Biochemist: The target is a PIN domain-containing protein from Salinibacter.

Target sequence: MSTGSDTYVLDTNVFVGYVRDTSYSRHIDQQHAPLERNNIALVSAVTKGELHSLAYQFDWGTRKKEELQYKLDSVSVVPLQSGDLIGHYAEIDAYSQNALPGREMDESDRNMGKNDVWIAATASVVGATLITTDDDFDHLDGEFLNRIYVDPDAEYDL

Starting nanobody, numbered sequentially along its chain: QVQLQESGGGLVQAGGSLRLSCAAAGRTSSIASMGWFRQAPGKEREFVGTMFPSVGFTYYADSVKGRFIISRDNAKNTVYLQMNSLKPEDTAVYYCAALVSVGRGPKREYYWGQGTQVTVSS

Structural biologist: All structures and binding effects discussed here are computed predictions, not experimental measurements.

Biochemist: What does p.Tyr110Asp do in the nanobody's CDR3?

Structural biologist: Predicted affinity falls, so the starting design remains the current lead. Tyr110 lies against target Gly4 and Ser5 and hydrogen-bonds to the Ser5 backbone, whereas aspartate only grazes the target's N-terminal tip. Binder Phe37 and Trp112 also lose Gly4, suggesting that the ring helps position this loop.

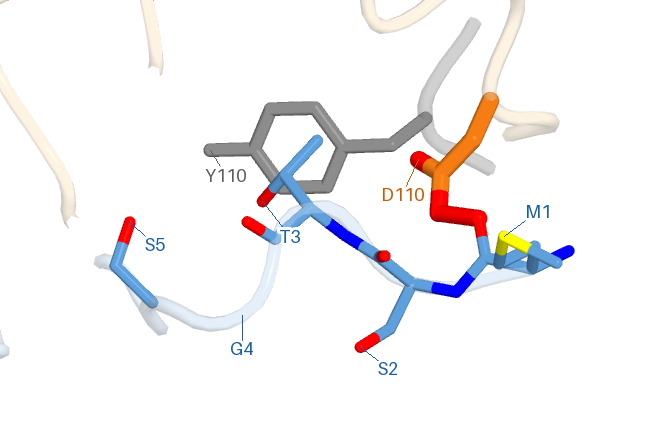
Binder p.Tyr110Asp beside target Met1 to Ser5, with the old side chain gray, the new one orange and target residues blue. Throughout, dashed lines are the polar contacts of just the one model drawn; the text follows the consensus of the predictions, so the two can differ.

Biochemist: What about p.Met34Ile + p.Ser54Ala + p.Tyr59Ile?

Structural biologist: This mutant is predicted to bind better and becomes the current lead. Position 34, in CDR1, makes no lasting target contact with either side chain. In CDR2, Ala54 gives up serine's hydrogen bond to target Asp84 but still rests against it, keeping its backbone bond to Ser82. Ile59 retains target Ile40, a suitably nonpolar partner, and loses Ser76. These contacts don't explain the gain, and no single substitution can take credit.

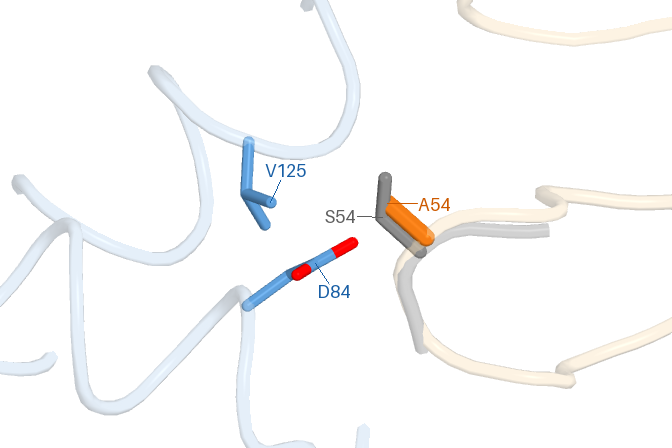
Binder p.Ser54Ala with target Asp84 and Val125.

Biochemist: And p.Arg104Ile, in CDR3?

Structural biologist: Predicted binding is reduced, so we keep arginine. It has no persistent target contact in the current lead, and isoleucine merely brushes target Arg103. The cost may be indirect, since binder Tyr110 and Trp112 both lose target Gly4.

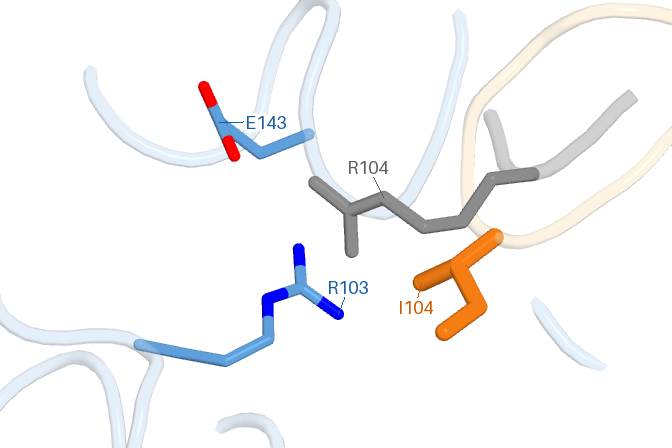
Binder p.Arg104Ile near target Arg103 and Glu143.

Biochemist: How does p.Val55Glu fare in CDR2?

Structural biologist: It is predicted to bind worse, and valine stays. Val55 sits against target Ser82 and Val126. Glutamate trades Val126 for Val125 and gains a backbone bond with Gly83, but the nanobody shifts, breaking backbone bonds from binder Phe47 to target Asn38 and binder Ala54 to target Ser82. A charge probably suits this largely nonpolar patch poorly.

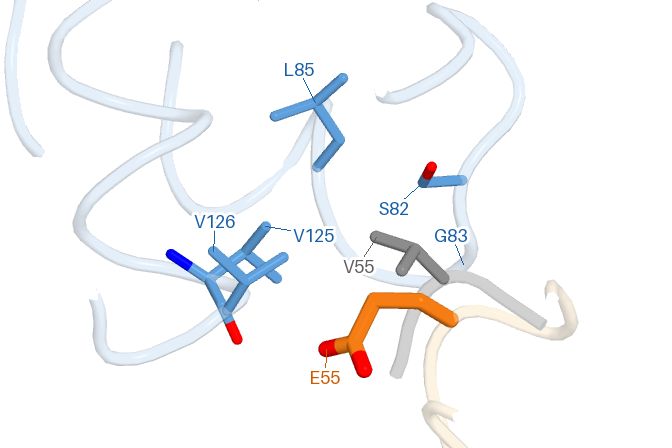
Binder p.Val55Glu among target Ser82, Gly83, Leu85, Val125 and Val126.

Biochemist: What happens with p.Pro106Phe in CDR3?

Structural biologist: Predicted affinity falls, and proline is retained. Pro106 nestles along target Gly142 through Asn146. Phenylalanine preserves the backbone bond to Asn146 but loses close packing with that residue and Phe144. Proline's compact, rigid ring may fit this stretch better.

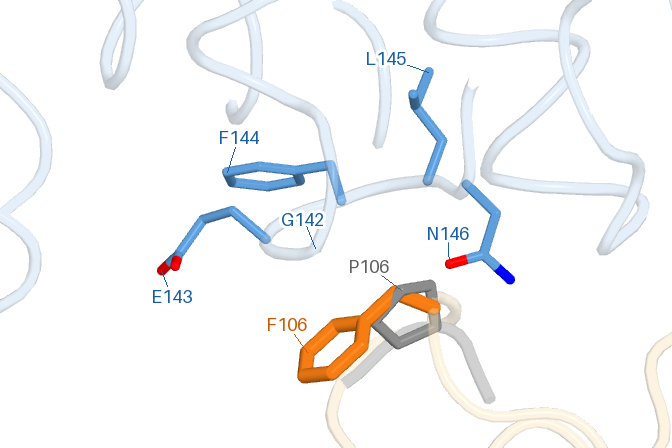
Binder p.Pro106Phe alongside target Gly142 to Asn146.

Biochemist: What of p.Ala32Leu, in CDR1?

Structural biologist: Predicted binding is improved, and this becomes the current lead. Alanine skims target Val126 and Gly127; leucine also reaches Val125, though still lightly. Meanwhile, binder Arg108 moves its hydrogen bond from the backbone of target Ser124 to that of Gly127. A larger nonpolar side chain may cover the valines better.

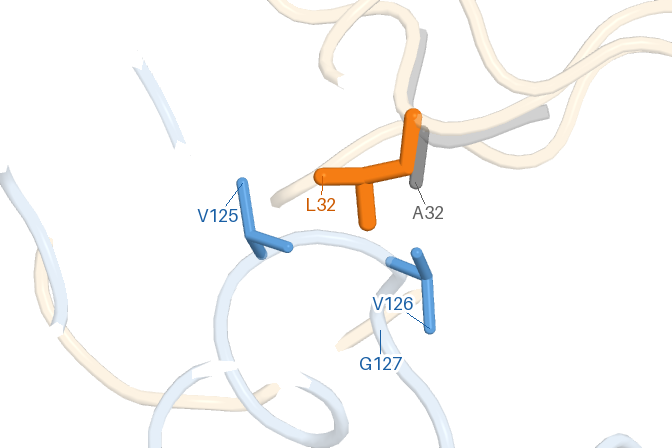
Binder p.Ala32Leu facing target Val125, Val126 and Gly127.

Biochemist: And p.Phe57Leu, in CDR2?

Structural biologist: Predicted affinity rises, so Leu57 joins the current lead. Phenylalanine lies along target Ser76 through Pro79, while leucine makes only glancing contact with Leu42 and Ser76 through Val78. Binder Phe52 regains contact with target Thr7. The smaller residue may let its neighbors settle, although its own contacts don't explain the gain.

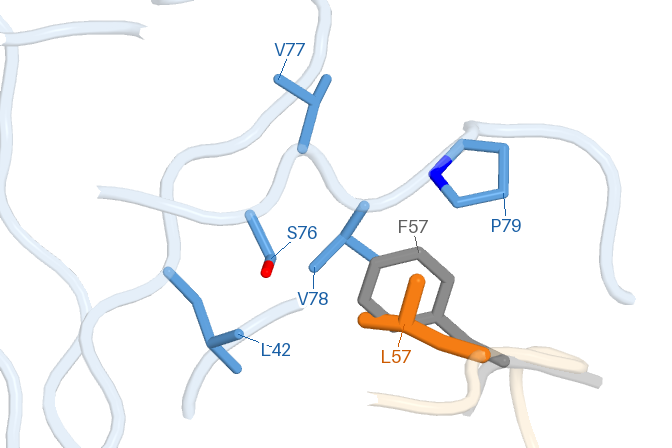
Binder p.Phe57Leu with target Leu42 and Ser76 to Pro79.

Biochemist: What does p.Tyr110Thr do?

Structural biologist: Predicted binding is essentially unchanged, and the current lead stands. Threonine loses tyrosine's packing and hydrogen bond at the target's N-terminal loop, and binder Phe37 and Trp112 lose target Gly4. Those contacts appear dispensable in this background.

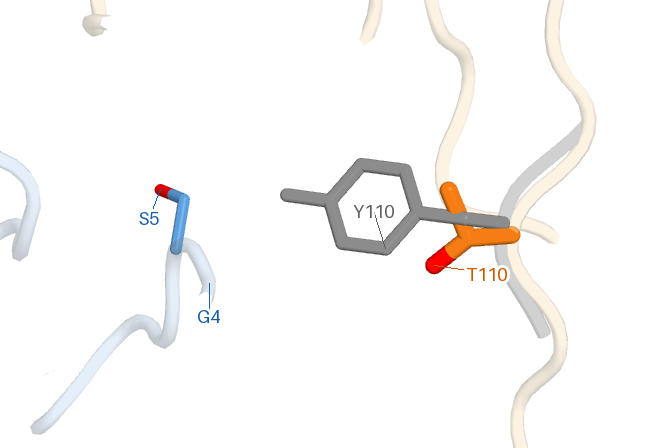
Binder p.Tyr110Thr near target Gly4 and Ser5.

Biochemist: How about p.Leu32Tyr?

Structural biologist: It is predicted to bind about equally well, so leucine stays. Tyrosine presses more firmly on the same target residues, Val125 through Gly127. There seems to be room for a ring, but closer contact brings no further benefit.

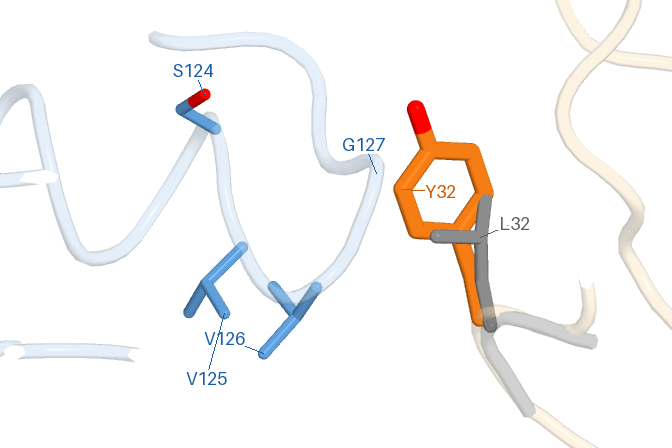
Binder p.Leu32Tyr beside target Ser124 to Gly127.

Biochemist: What comes of p.Leu32Pro + p.Gly105Ser + p.Tyr110Leu?

Structural biologist: Predicted affinity falls, and none is kept. Pro32 contacts only Val126 of the target patch that leucine spans. In CDR3, Ser105 loses glycine's faint contact with target Glu143, and Leu110 lets go of the N-terminal loop. Adding proline or removing glycine can restrict a loop's shape, but the cause isn't isolated.

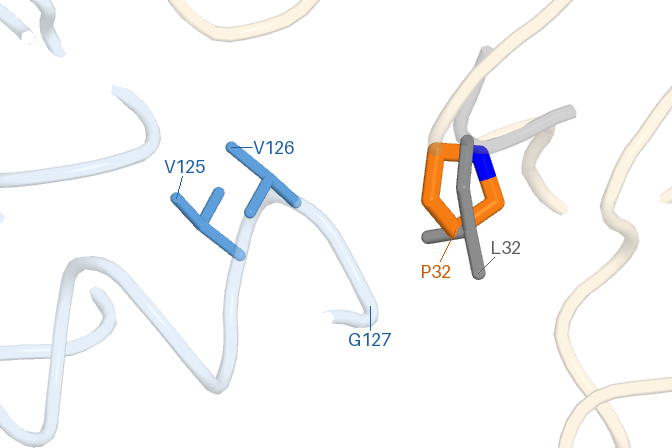
Binder p.Leu32Pro with target Val125, Val126 and Gly127.

Biochemist: And p.Phe52Tyr + p.Arg108Ile + p.Tyr110Leu?

Structural biologist: The mutant is predicted to bind worse and is set aside. In CDR2, Phe52 contacts target Thr7, Ile40 and Val126; tyrosine adds a hydrogen bond to Thr7 but loses Ile40. In CDR3, isoleucine cannot reproduce Arg108's hydrogen bonds to target Thr129 and the Gly127 backbone. Leu110 exchanges target Gly4 and Ser5 for Thr3. Any of these could contribute.

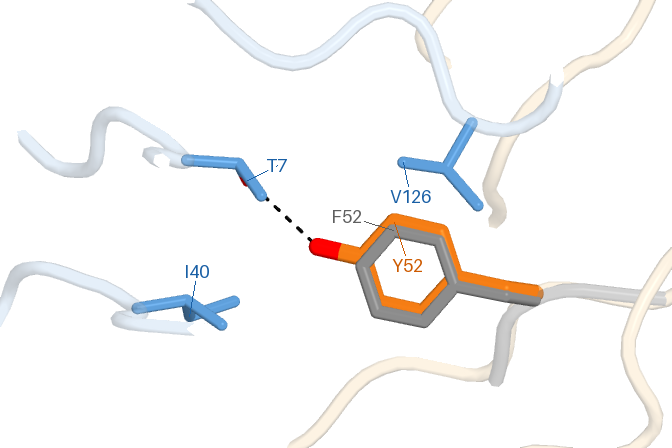
Binder p.Phe52Tyr among target Thr7, Ile40 and Val126.

Biochemist: What about p.Phe52Lys + p.Pro106Gln + p.Tyr110Thr?

Structural biologist: Predicted affinity falls sharply, and we keep the current lead. No reliable binding arrangement emerges, so the new contacts are unknown. Thr110 alone is tolerated, which casts suspicion on the others: Lys52 would bring charge to target Ile40 and Val126, and Gln106 removes the proline lying against target Leu145 and Asn146.

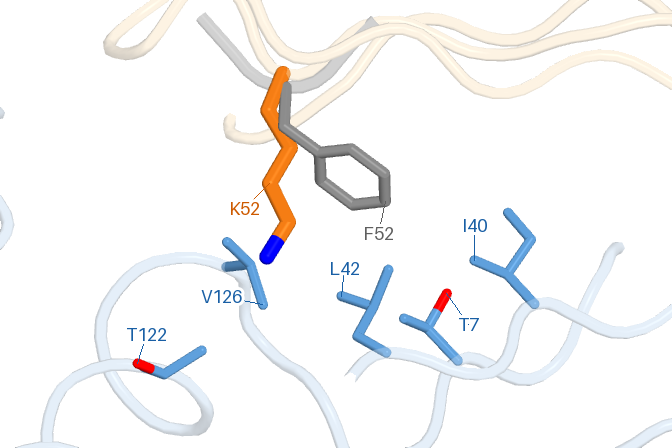
Binder p.Phe52Lys laid onto the earlier design's pose, near target Thr7, Ile40, Leu42, Thr122 and Val126.

Biochemist: What does p.Tyr110Asp do in the current lead?

Structural biologist: Predicted binding hardly changes, and tyrosine remains. Aspartate leaves target Gly4 and Ser5 for Ser2 and Thr3, hydrogen-bonding to the Thr3 backbone. That bond is absent when the starting design carries this substitution, which may explain why the two backgrounds respond differently.

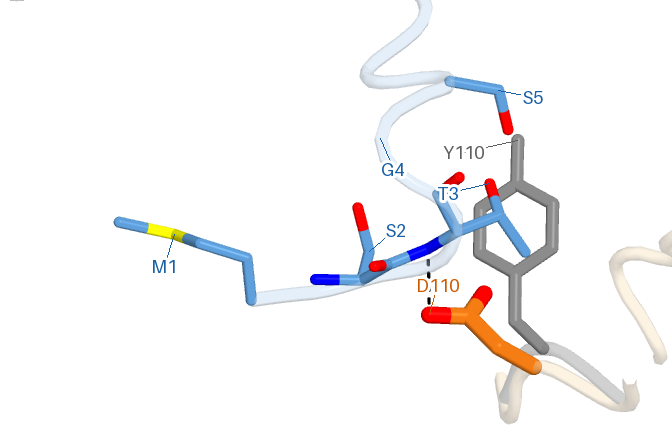
Binder p.Tyr110Asp alongside target Met1 to Ser5.

Biochemist: How does p.Leu32Ile + p.Ile59Phe + p.Tyr110Ile fare?

Structural biologist: It is predicted to bind far worse and is discarded. Ile32 narrows its target contact to Val126, and Ile110 makes no lasting contact. Phe59 reaches target Ile40 and Leu42 as well as Ser76, yet binder Phe47 loses its backbone bond to target Asn38, and binder Phe37 loses the N-terminal loop. The added ring may disturb the framework's fit, though we can't separate its effect.

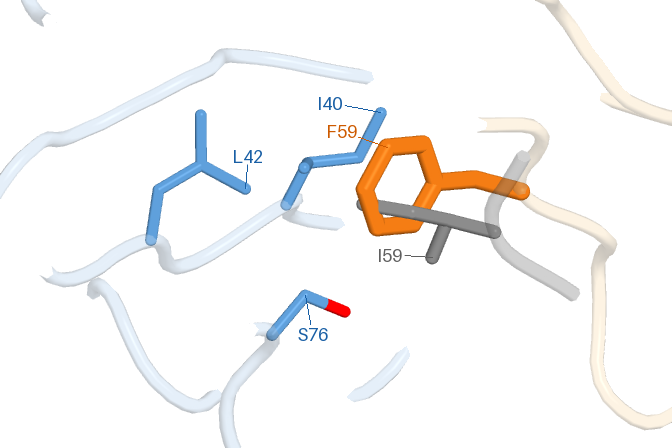
Binder p.Ile59Phe against target Ile40, Leu42 and Ser76.

Biochemist: And p.Gly105Gln?

Structural biologist: Predicted affinity holds steady, so glycine stays. Glutamine replaces a fleeting contact with target Glu143 with a hydrogen bond to target Ser124. The cost of taking polar groups out of water may offset that bond.

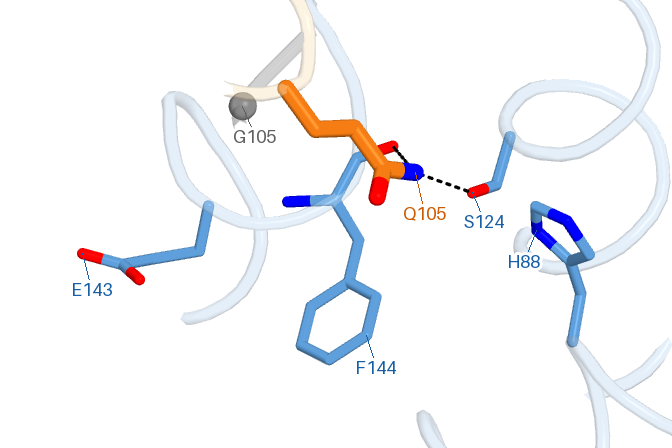
Binder p.Gly105Gln near target His88, Ser124, Glu143 and Phe144.

Biochemist: What happens with p.Leu57Phe + p.Leu99Met + p.Gly105Arg?

Structural biologist: Predicted binding is reduced, leaving the current lead in place. Phe57 again lies along target Ser76 through Pro79, reversing a favorable substitution. In CDR3, Met99 settles against target Gly127, where leucine brushes both Val126 and Gly127. Arg105 contacts target Phe144 and forms a salt bridge with Glu91, but also approaches the positively charged Arg103. The reversal and that repulsion are both plausible costs.

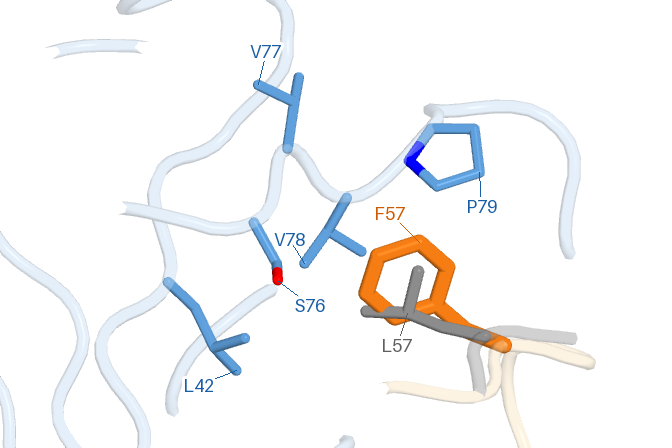
Binder p.Leu57Phe with target Leu42 and Ser76 to Pro79.

Biochemist: How about p.Arg108Gln?

Structural biologist: It is predicted to bind much as before, and arginine is retained. Glutamine preserves the packing and backbone hydrogen bond at target Gly127 while losing the bond to Thr129. A neutral hydrogen-bond donor apparently suffices.

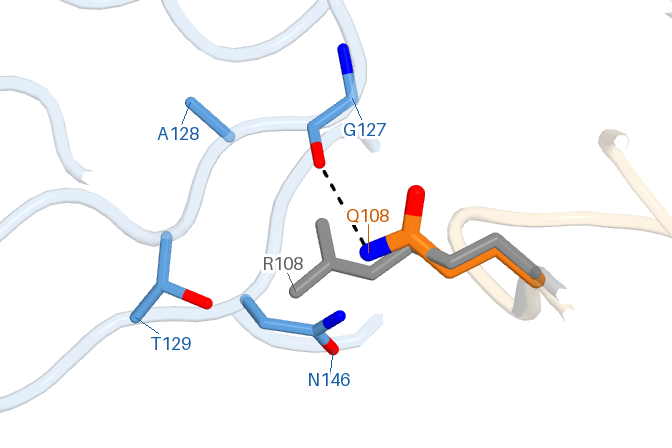
Binder p.Arg108Gln beside target Gly127, Ala128, Thr129 and Asn146.

Biochemist: And p.Ala54Gln?

Structural biologist: Predicted binding is about the same, so alanine stays. Glutamine keeps the backbone bond to target Ser82 and the contact with Asp84, and adds Val125. Because that bond uses the binder's main chain, side-chain identity may matter little.

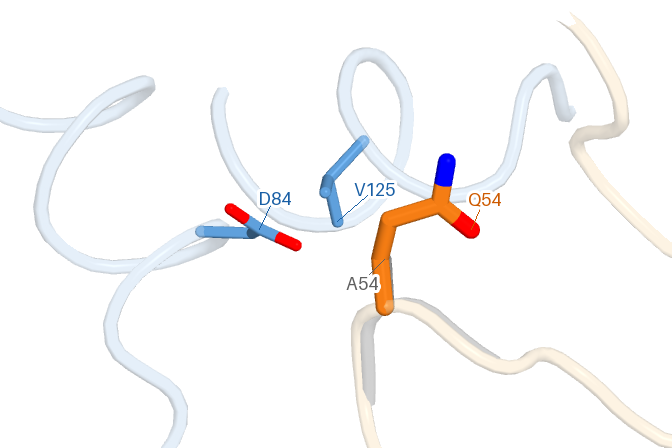
Binder p.Ala54Gln near target Asp84 and Val125.

Biochemist: Which design comes out best overall?

Structural biologist: The one carrying p.Ala32Leu + p.Met34Ile + p.Ser54Ala + p.Phe57Leu + p.Tyr59Ile. It is predicted to bind far better than the starting nanobody, with a confidently modelled interface.

Its sequence is: QVQLQESGGGLVQAGGSLRLSCAAAGRTSSILSIGWFRQAPGKEREFVGTMFPAVGLTIYADSVKGRFIISRDNAKNTVYLQMNSLKPEDTAVYYCAALVSVGRGPKREYYWGQGTQVTVSS

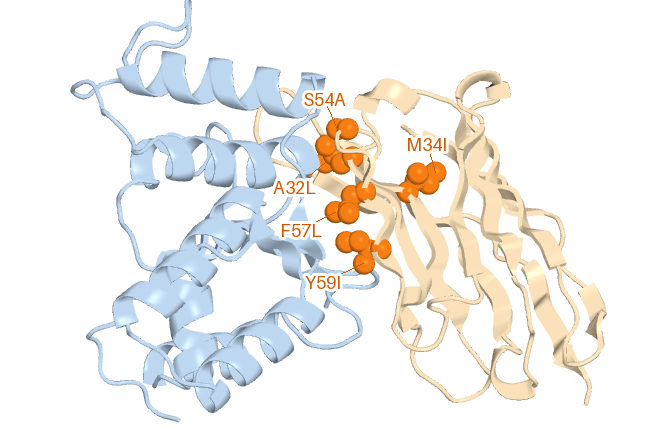
The whole final complex, with the target pale blue, the binder pale orange and side chains that differ from the start as orange spheres.

Biochemist: What does this target want from a binder?

Structural biologist: The predictions favor a nonpolar CDR2 surface, with binder Phe52 and Val55 meeting target Ile40, Val78 and Val126. Leucine is preferred to phenylalanine at binder position 57, and leucine or tyrosine suits position 32, beside target Val125 and Val126. Isoleucine at 59 is supported only in combination.

They also favor preserving the backbone bonds from binder Phe47, Ala54 and Pro106 to target Asn38, Ser82 and Asn146, respectively, with proline at 106 and a donor such as arginine or glutamine at 108 for target Gly127. Binder Phe37, Tyr110 and Trp112 hold the target's N-terminal loop, though the need for tyrosine depends on the background.

They argue against glutamate at binder position 55, phenylalanine at 106, isoleucine at 104 and, less certainly, lysine at 52 or phenylalanine at 59. Extra contact alone, as with glutamine at 54 or 105, brings no predicted gain in affinity.